Engineer: The binder covers a surface of mouse proteasome subunit beta type-4 where exposed strands lie between helices, presenting aromatic, aliphatic and charged side chains.

The target sequence is: TQNPMVTGTSVLGVKFDGGVVIAADMLGSYGSLARFRNISRIMRVNDSTMLGASGDYADFQYLKQVLGQMVIDEELLGDGHSYSPRAIHSWLTRAMYSRRSKMNPLWNTMVIGGYADGESFLGYVDMLGVAYEAPSLATGYGAYLAQPLLREVLEKQPVLSQTEARELVERCMRVLYYRDARSYNRFQIATVTEKGVEIEGPLSAQTNWDIAHMISGFE

The starting minibinder is: MSKKEFKRKLAYISQEGAKELAKLGEENGVKFTLIAFSDEDFNPDDFNIDDFLMVIKMIEFLVQQFGAEEVKPIIVKFFKDVIELIKEQ

Predicted starting complex, target first:
């Protein structure tokens, strides 16, 4: 192949009481080059569902077009139904599996966040068609760098408020910025609640480390 | 045994492993969607390396989610069955 891939790194996701928060930086890399520094890797699918993508940016743009058209077609029917977060996750899972099976995979690992019928939904699907739901998720290097922190917090406090989940995700984005050479200190945070999907950004993590933590060493 | 027979047997070993991993996940708050290995879509004649890699990926995810100790018995059984199949080759 002669056309290089532009790729995004980790996506993080966490459930909270009344919704889901996800985050992704705004970098599209071409190899080691920071090629595009102001791209969105998060989309609103409908009023109850949002999606964040790591991996190939062009494949994500294709998926955005397809999912966008599905929602438009549903709205044109006017029957009062909208796809649930679970329905969107299931559709995406079959789409990813189908493309892999035809030897033409979409090169993405994606996090789907949703809130419907009083229930938070957080799902994962990748290019092989591996799919699951979990209380917290991280893709790419985030699975190694951020997931342990997410797990540690949720083991102590299984149900987070929106504010607590937002702060946890921001903390994890700082860890990624310090530890993942392919990350970038410009990111978006998206939240879905009963009020719908809100995408915030560009944001930047505070980069100074509290040296008191290192001196005390044991907090 | 033939290549076709080997592939079919590996597919069934993989389906069993995937179902055990999904059961363990569900007991611990992780809920897999199993298209390739579901009763509705599983076809051992269409089994390929990517389907085998799905099992490997499920193992990786569960270890990341709640550590290796609980996943270990399933890992050992799965690879033991694969090794025994290879020996029959």

How do we compare its variants?

Analyst: Each is judged against the parent, the best design so far. All structures and binding effects here are predicted by computation, not measured. The residues we discuss up to position 66 are the binder's, and those from 86 onward are the target's.

Engineer: Binder F32 rests on target Y132, I35 lies against T93, R94 and Y97, and D41 forms a salt bridge with R94. What do F32W, I35L and D41Y do?

Analyst: Computed binding is about level, so the parent stays. W32 adds V130, L35 keeps the same partners, and Y41 hydrogen-bonds to R94 and touches Y97. Binder E40 takes over the salt bridge, which may compensate for the lost aspartate.

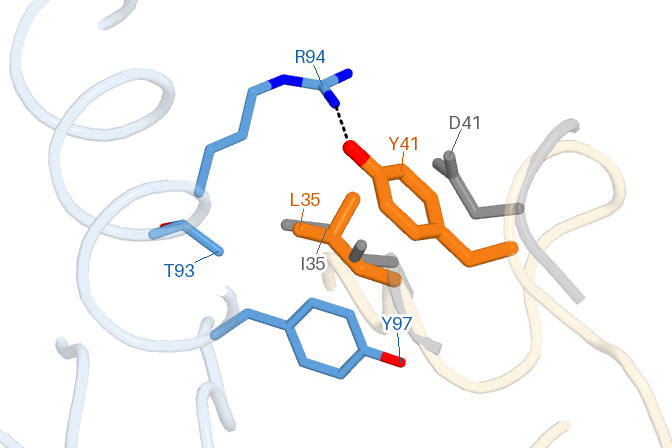
I35L and D41Y are shown with old side chains in gray, new ones in orange, and target T93, R94 and Y97 in blue. In every panel, a dashed line is a polar contact in that particular model; a bond that most other predictions lack is treated as absent in the text.

Engineer: What about D50F, F61I and Q65N? D50 pairs with target R100 and touches L128, F61 rests on Y132, and Q65 grazes A134, S136, Q147 and R151.

Analyst: They are predicted to destabilize the complex greatly. The binder has no reliable placement, so contacts cannot explain why.

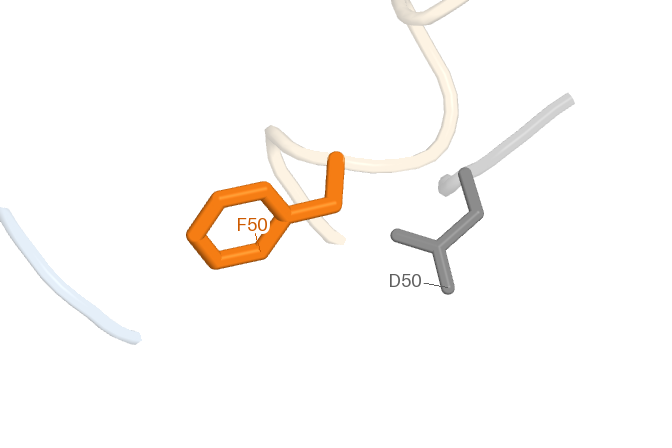
D50F is shown with the binders overlaid and no target residue near enough to draw.

Engineer: And G29Y, V30R and F61L? G29 skims target E133 through P135, while V30 and F61 both meet Y132.

Analyst: Computed binding falls steeply, and the pose is uncertain. Changing two partners of Y132 together might be responsible.

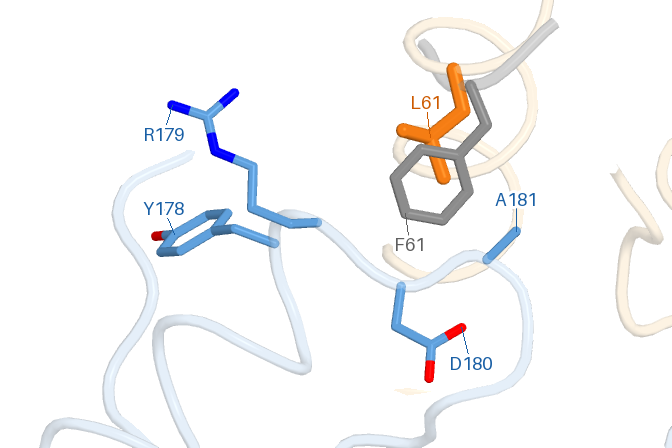
F61L appears on overlaid binders near target Y178, R179, D180 and A181.

Engineer: Take G29I, K31E and A36W. G29 makes only glancing contact, K31 shares a backbone hydrogen bond with target E133 and sits near the like-charged R86, and A36 touches Y97.

Analyst: This design comes out far behind in the prediction, with no dependable pose. Glutamate might repel E133, or tryptophan might crowd Y97, but neither is isolated.

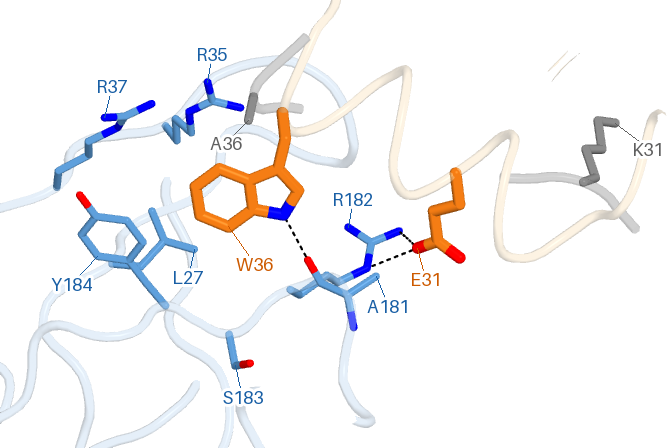
A36W and K31E appear on overlaid binders near target R35, R37, R182 and Y184.

Engineer: How do D50Q and F61T fare, changing the residues that meet target R100, L128 and Y132?

Analyst: They are expected to hurt badly. With the binder's position unresolved, neither replacement can be singled out.

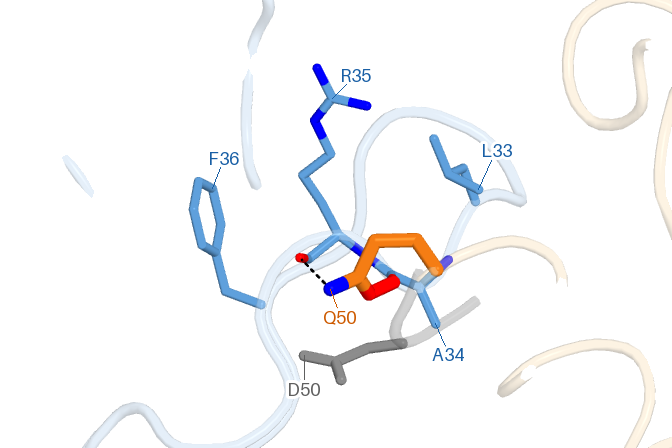
D50Q appears on overlaid binders near target L33, A34, R35 and F36.

Engineer: N48 is a loop residue with no steady target partner. What if N48T accompanies F61I, at the Y132 contact?

Analyst: Computed binding drops sharply, and no trustworthy pose emerges. Blaming position 61 is tempting, but a residue without target contacts can still shape the binder.

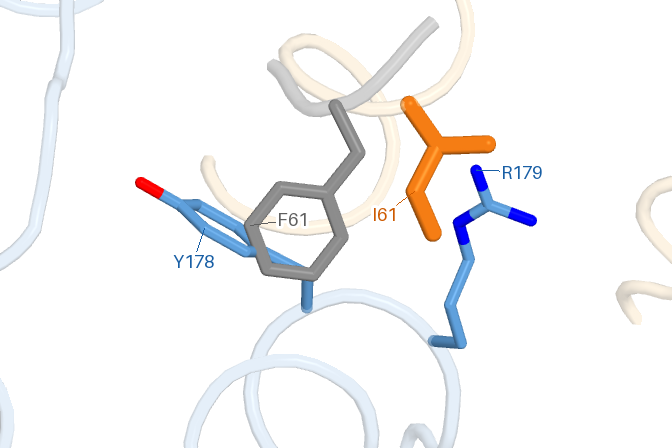
F61I appears on overlaid binders near target Y178 and R179.

Engineer: What of K31Q, M54Y and Q65S? K31 lies along target E133, M54 rests on V130, and Q65 only brushes the surface.

Analyst: A large destabilization is predicted. The pose is too uncertain to supply a reason, and the starting design remains the parent.

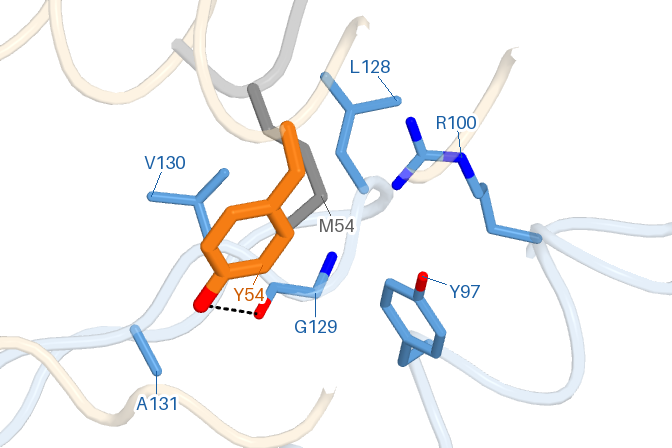
M54Y is shown with target Y97, R100 and L128 through A131.

Engineer: Consider F32M, E60M and Q64L. F32 touches target Y132. In the binder's second helix, E60 hydrogen-bonds to Y144 and the backbone of Q64 to R151.

Analyst: These are predicted to stabilize the complex, and all three enter the new parent. M32 keeps Y132, M60 hardly reaches Y144, and L64 settles against A143 and Y144. Binder K57 also gains a salt bridge with D126. Leucine covering a nonpolar patch is a plausible contributor, though the credit belongs to the set.

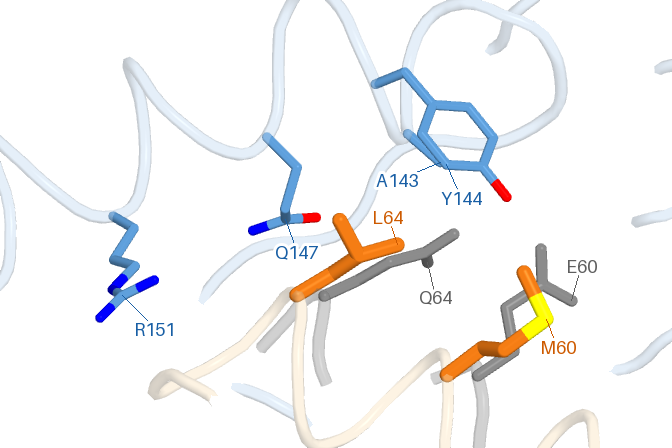
Q64L and E60M are shown with target A143, Y144, Q147 and R151.

Engineer: In this parent, E40 has no steady partner and Q65 hydrogen-bonds to the backbone of target S136. What follows from E40D and Q65N?

Analyst: Computed binding goes down. D40 stays unengaged, while N65 bonds to Q147 and, through its backbone, R151. The shorter amide may be unable to reach S136.

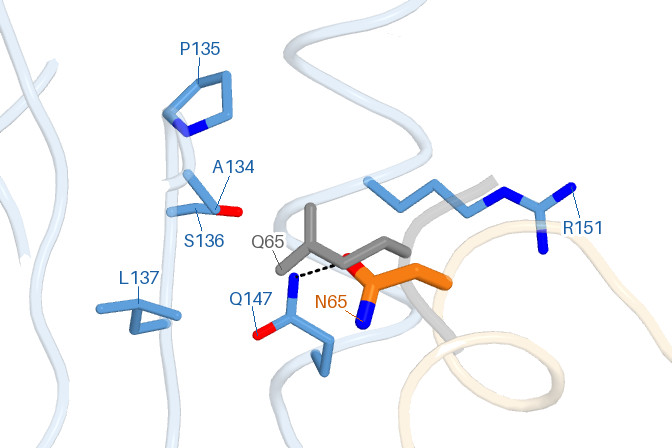
Q65N is shown with target S136, Q147 and R151.

Engineer: And M54K, F61I and Q65N? M54 now touches target L128 and V130, F61 touches Y132 and L137, and Q65 bonds to S136.

Analyst: The prediction is essentially a tie, leaving the parent in place. K54 keeps both partners and adds Y97, I61 keeps Y132, and N65 again trades S136 for Q147 and R151. Lysine's long hydrocarbon stem may stand in for methionine.

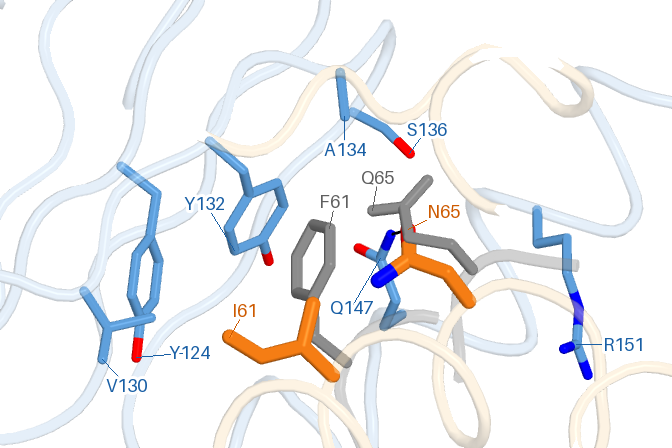
Q65N and F61I are shown with target Y132, S136, Q147 and R151.

Engineer: Suppose I35P accompanies F61I. I35 lies against target T93, R94 and Y97, and F61 against Y132 and L137.

Analyst: That design comes out ahead in the prediction and becomes the parent. P35 merely grazes G129, but I61 meets Y124 and Y132, K57 hydrogen-bonds to Y124, and V30 contacts Y132 and A134. A closer fit on the strands may outweigh the lost helix contacts. Given the earlier designs containing F61I, its effect seems to depend on its company.

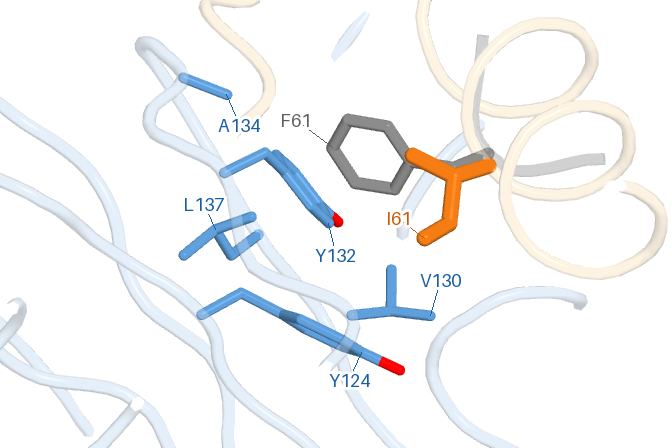
F61I is shown with target Y124, V130, Y132 and L137.

Engineer: N48 just brushes target R100, as F66 does R151. What happens with N48E and F66E?

Analyst: The pair is expected to hurt. E48 forms a salt bridge with R100, but E66 scarcely engages R151, and binder L64 loses Y144. An exposed charge pair may be worth less than that packing.

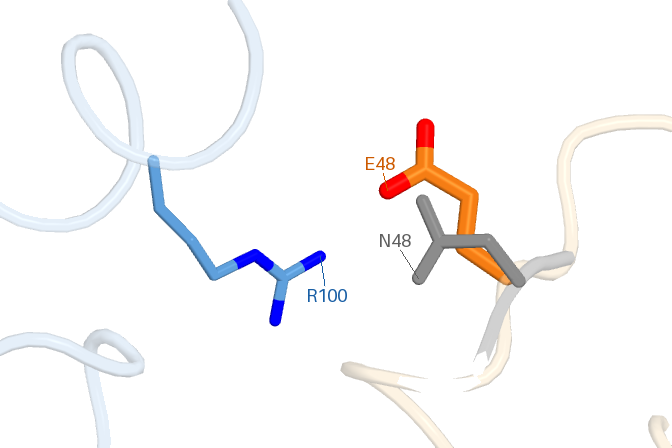
N48E is shown with target R100.

Engineer: How about L64F and F66Y? L64 covers target A143 and Y144, and F66 is at the fringe of R151.

Analyst: They come out behind in the prediction. F64 keeps both partners and adds a backbone hydrogen bond to R151, while Y66 stays peripheral. The contacts don't explain the decline.

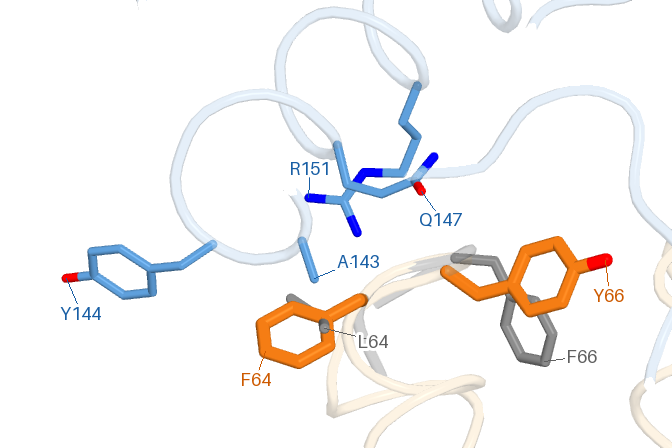
L64F and F66Y are shown with target A143, Y144, Q147 and R151.

Engineer: Take V30I, D50F and Q65N. V30 touches target Y132 and A134, D50 touches R100 and L128, and Q65 bonds to S136 and Q147.

Analyst: Together they are predicted to destabilize the complex. F50 adds M103, but I30 loses A134 and N65 loses S136. Those neighboring losses may outweigh the extra hydrophobic contact.

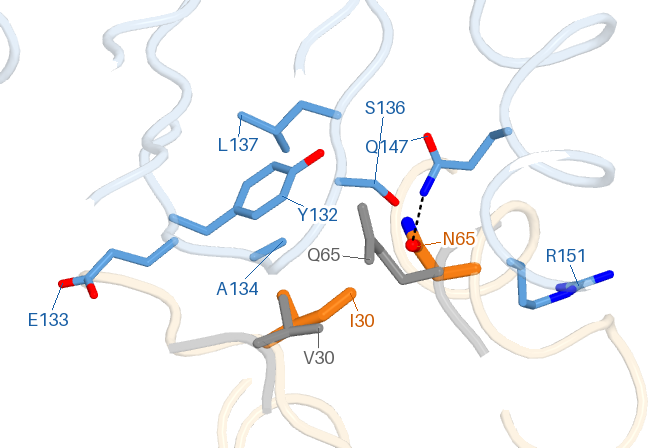
Q65N and V30I are shown with target Y132, A134, S136 and Q147.

Engineer: What about T33K and P35I? T33 touches target A131 and pairs with it backbone to backbone, while P35 skims G129.

Analyst: Computed binding goes up, and both are carried forward. K33 keeps the A131 contacts, lies along H89 and T93, and hydrogen-bonds to S90. The restored I35 meets T93 and Y97. The loop now holds both strand and helix, which probably explains the gain, though neither replacement is tested alone.

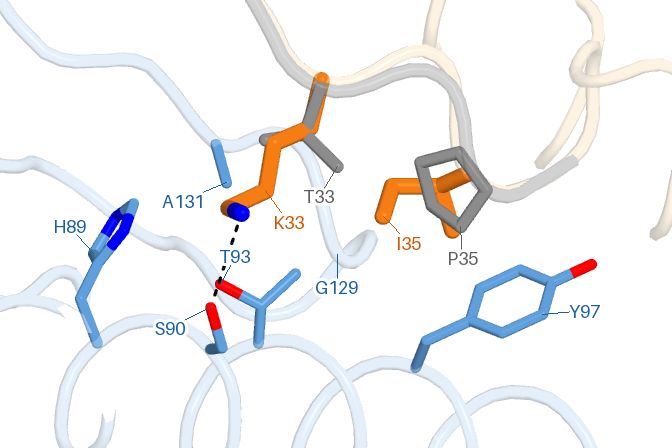
T33K and P35I are shown with target H89, S90, T93, Y97 and A131.

Engineer: And D50Y, M54R and L64Q? D50 rests on target R100 and L128, M54 on G129 and V130, and L64 on A143 and Y144.

Analyst: Predicted binding hardly moves, so the parent is kept. Y50 adds M103, and Q64 touches A143 and hydrogen-bonds to Y144. R54 contacts Y97, L128 and V130 but sits near the positive R100, and binder D41 loses its bridge to R94. Gains and losses may cancel.

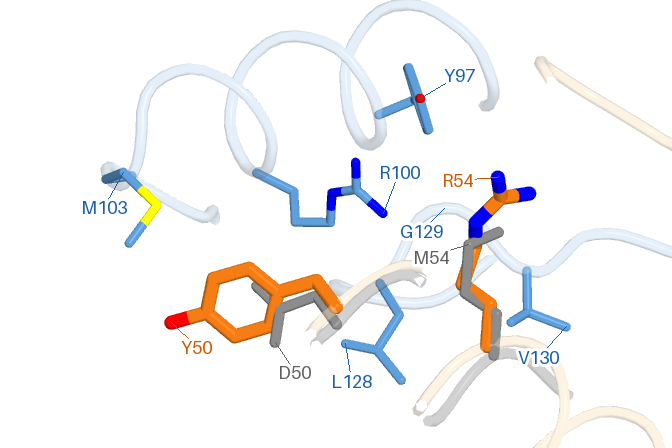
M54R and D50Y are shown with target Y97, R100, M103, L128 and V130.

Engineer: What do M54Y and K57N do? M54 lies on target G129 and V130. K57 hydrogen-bonds to Y124, pairs with D126 and touches V130.

Analyst: They are expected to hurt. Y54 keeps its partners and bonds to the G129 backbone, but N57 has only a hydrogen bond to D126, and D41 loses R94. Giving up lysine's reach and charge is a likely cost, although the tyrosine may contribute.

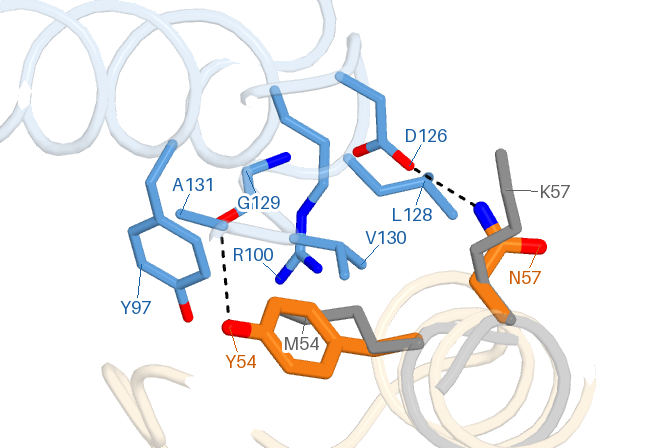
M54Y and K57N are shown with target D126, G129 and V130.

Engineer: Which design ranks highest overall?

Analyst: The one carrying F32M, T33K, E60M, F61I and Q64L, with isoleucine back at position 35. It comes out far ahead of the start in the prediction, with a confidently modelled interface.

Its sequence is: MSKKEFKRKLAYISQEGAKELAKLGEENGVKMKLIAFSDEDFNPDDFNIDDFLMVIKMIMILVLQFGAEEVKPIIVKFFKDVIELIKEQ

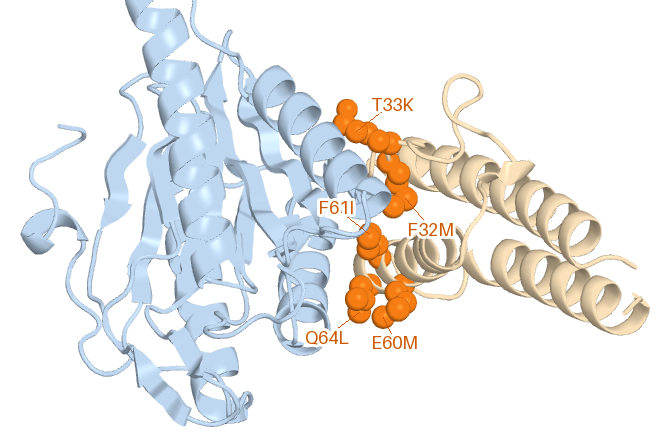
The whole complex is shown with the target pale blue, the binder pale orange, and side chains that differ from the start as orange spheres.

Engineer: What does this target want from a binder?

Analyst: The predictions favor a loop whose backbone at positions 31 and 33 pairs with target E133 and A131, with nonpolar V30 and M32 against Y132. A long lysine at 33 and isoleucine at 35 extend that hold to the target helix around T93, while acidic D41 and D51 meet R94 and R100.

From the binder's second helix, they favor a flexible chain at 54 over V130, lysine at 57 beside Y124 and D126, a hydrophobic residue at 61 on Y132, and glutamine at 65 reaching S136. Leucine at 64 suits A143 and Y144, though a design with glutamine there ties.

They give no reason to shorten 57 or 65, or to add acids at 48 and 66 or aromatic rings at 50, 54 and 64. Because the replacements all come in groups, these preferences apply most safely to the combinations seen here.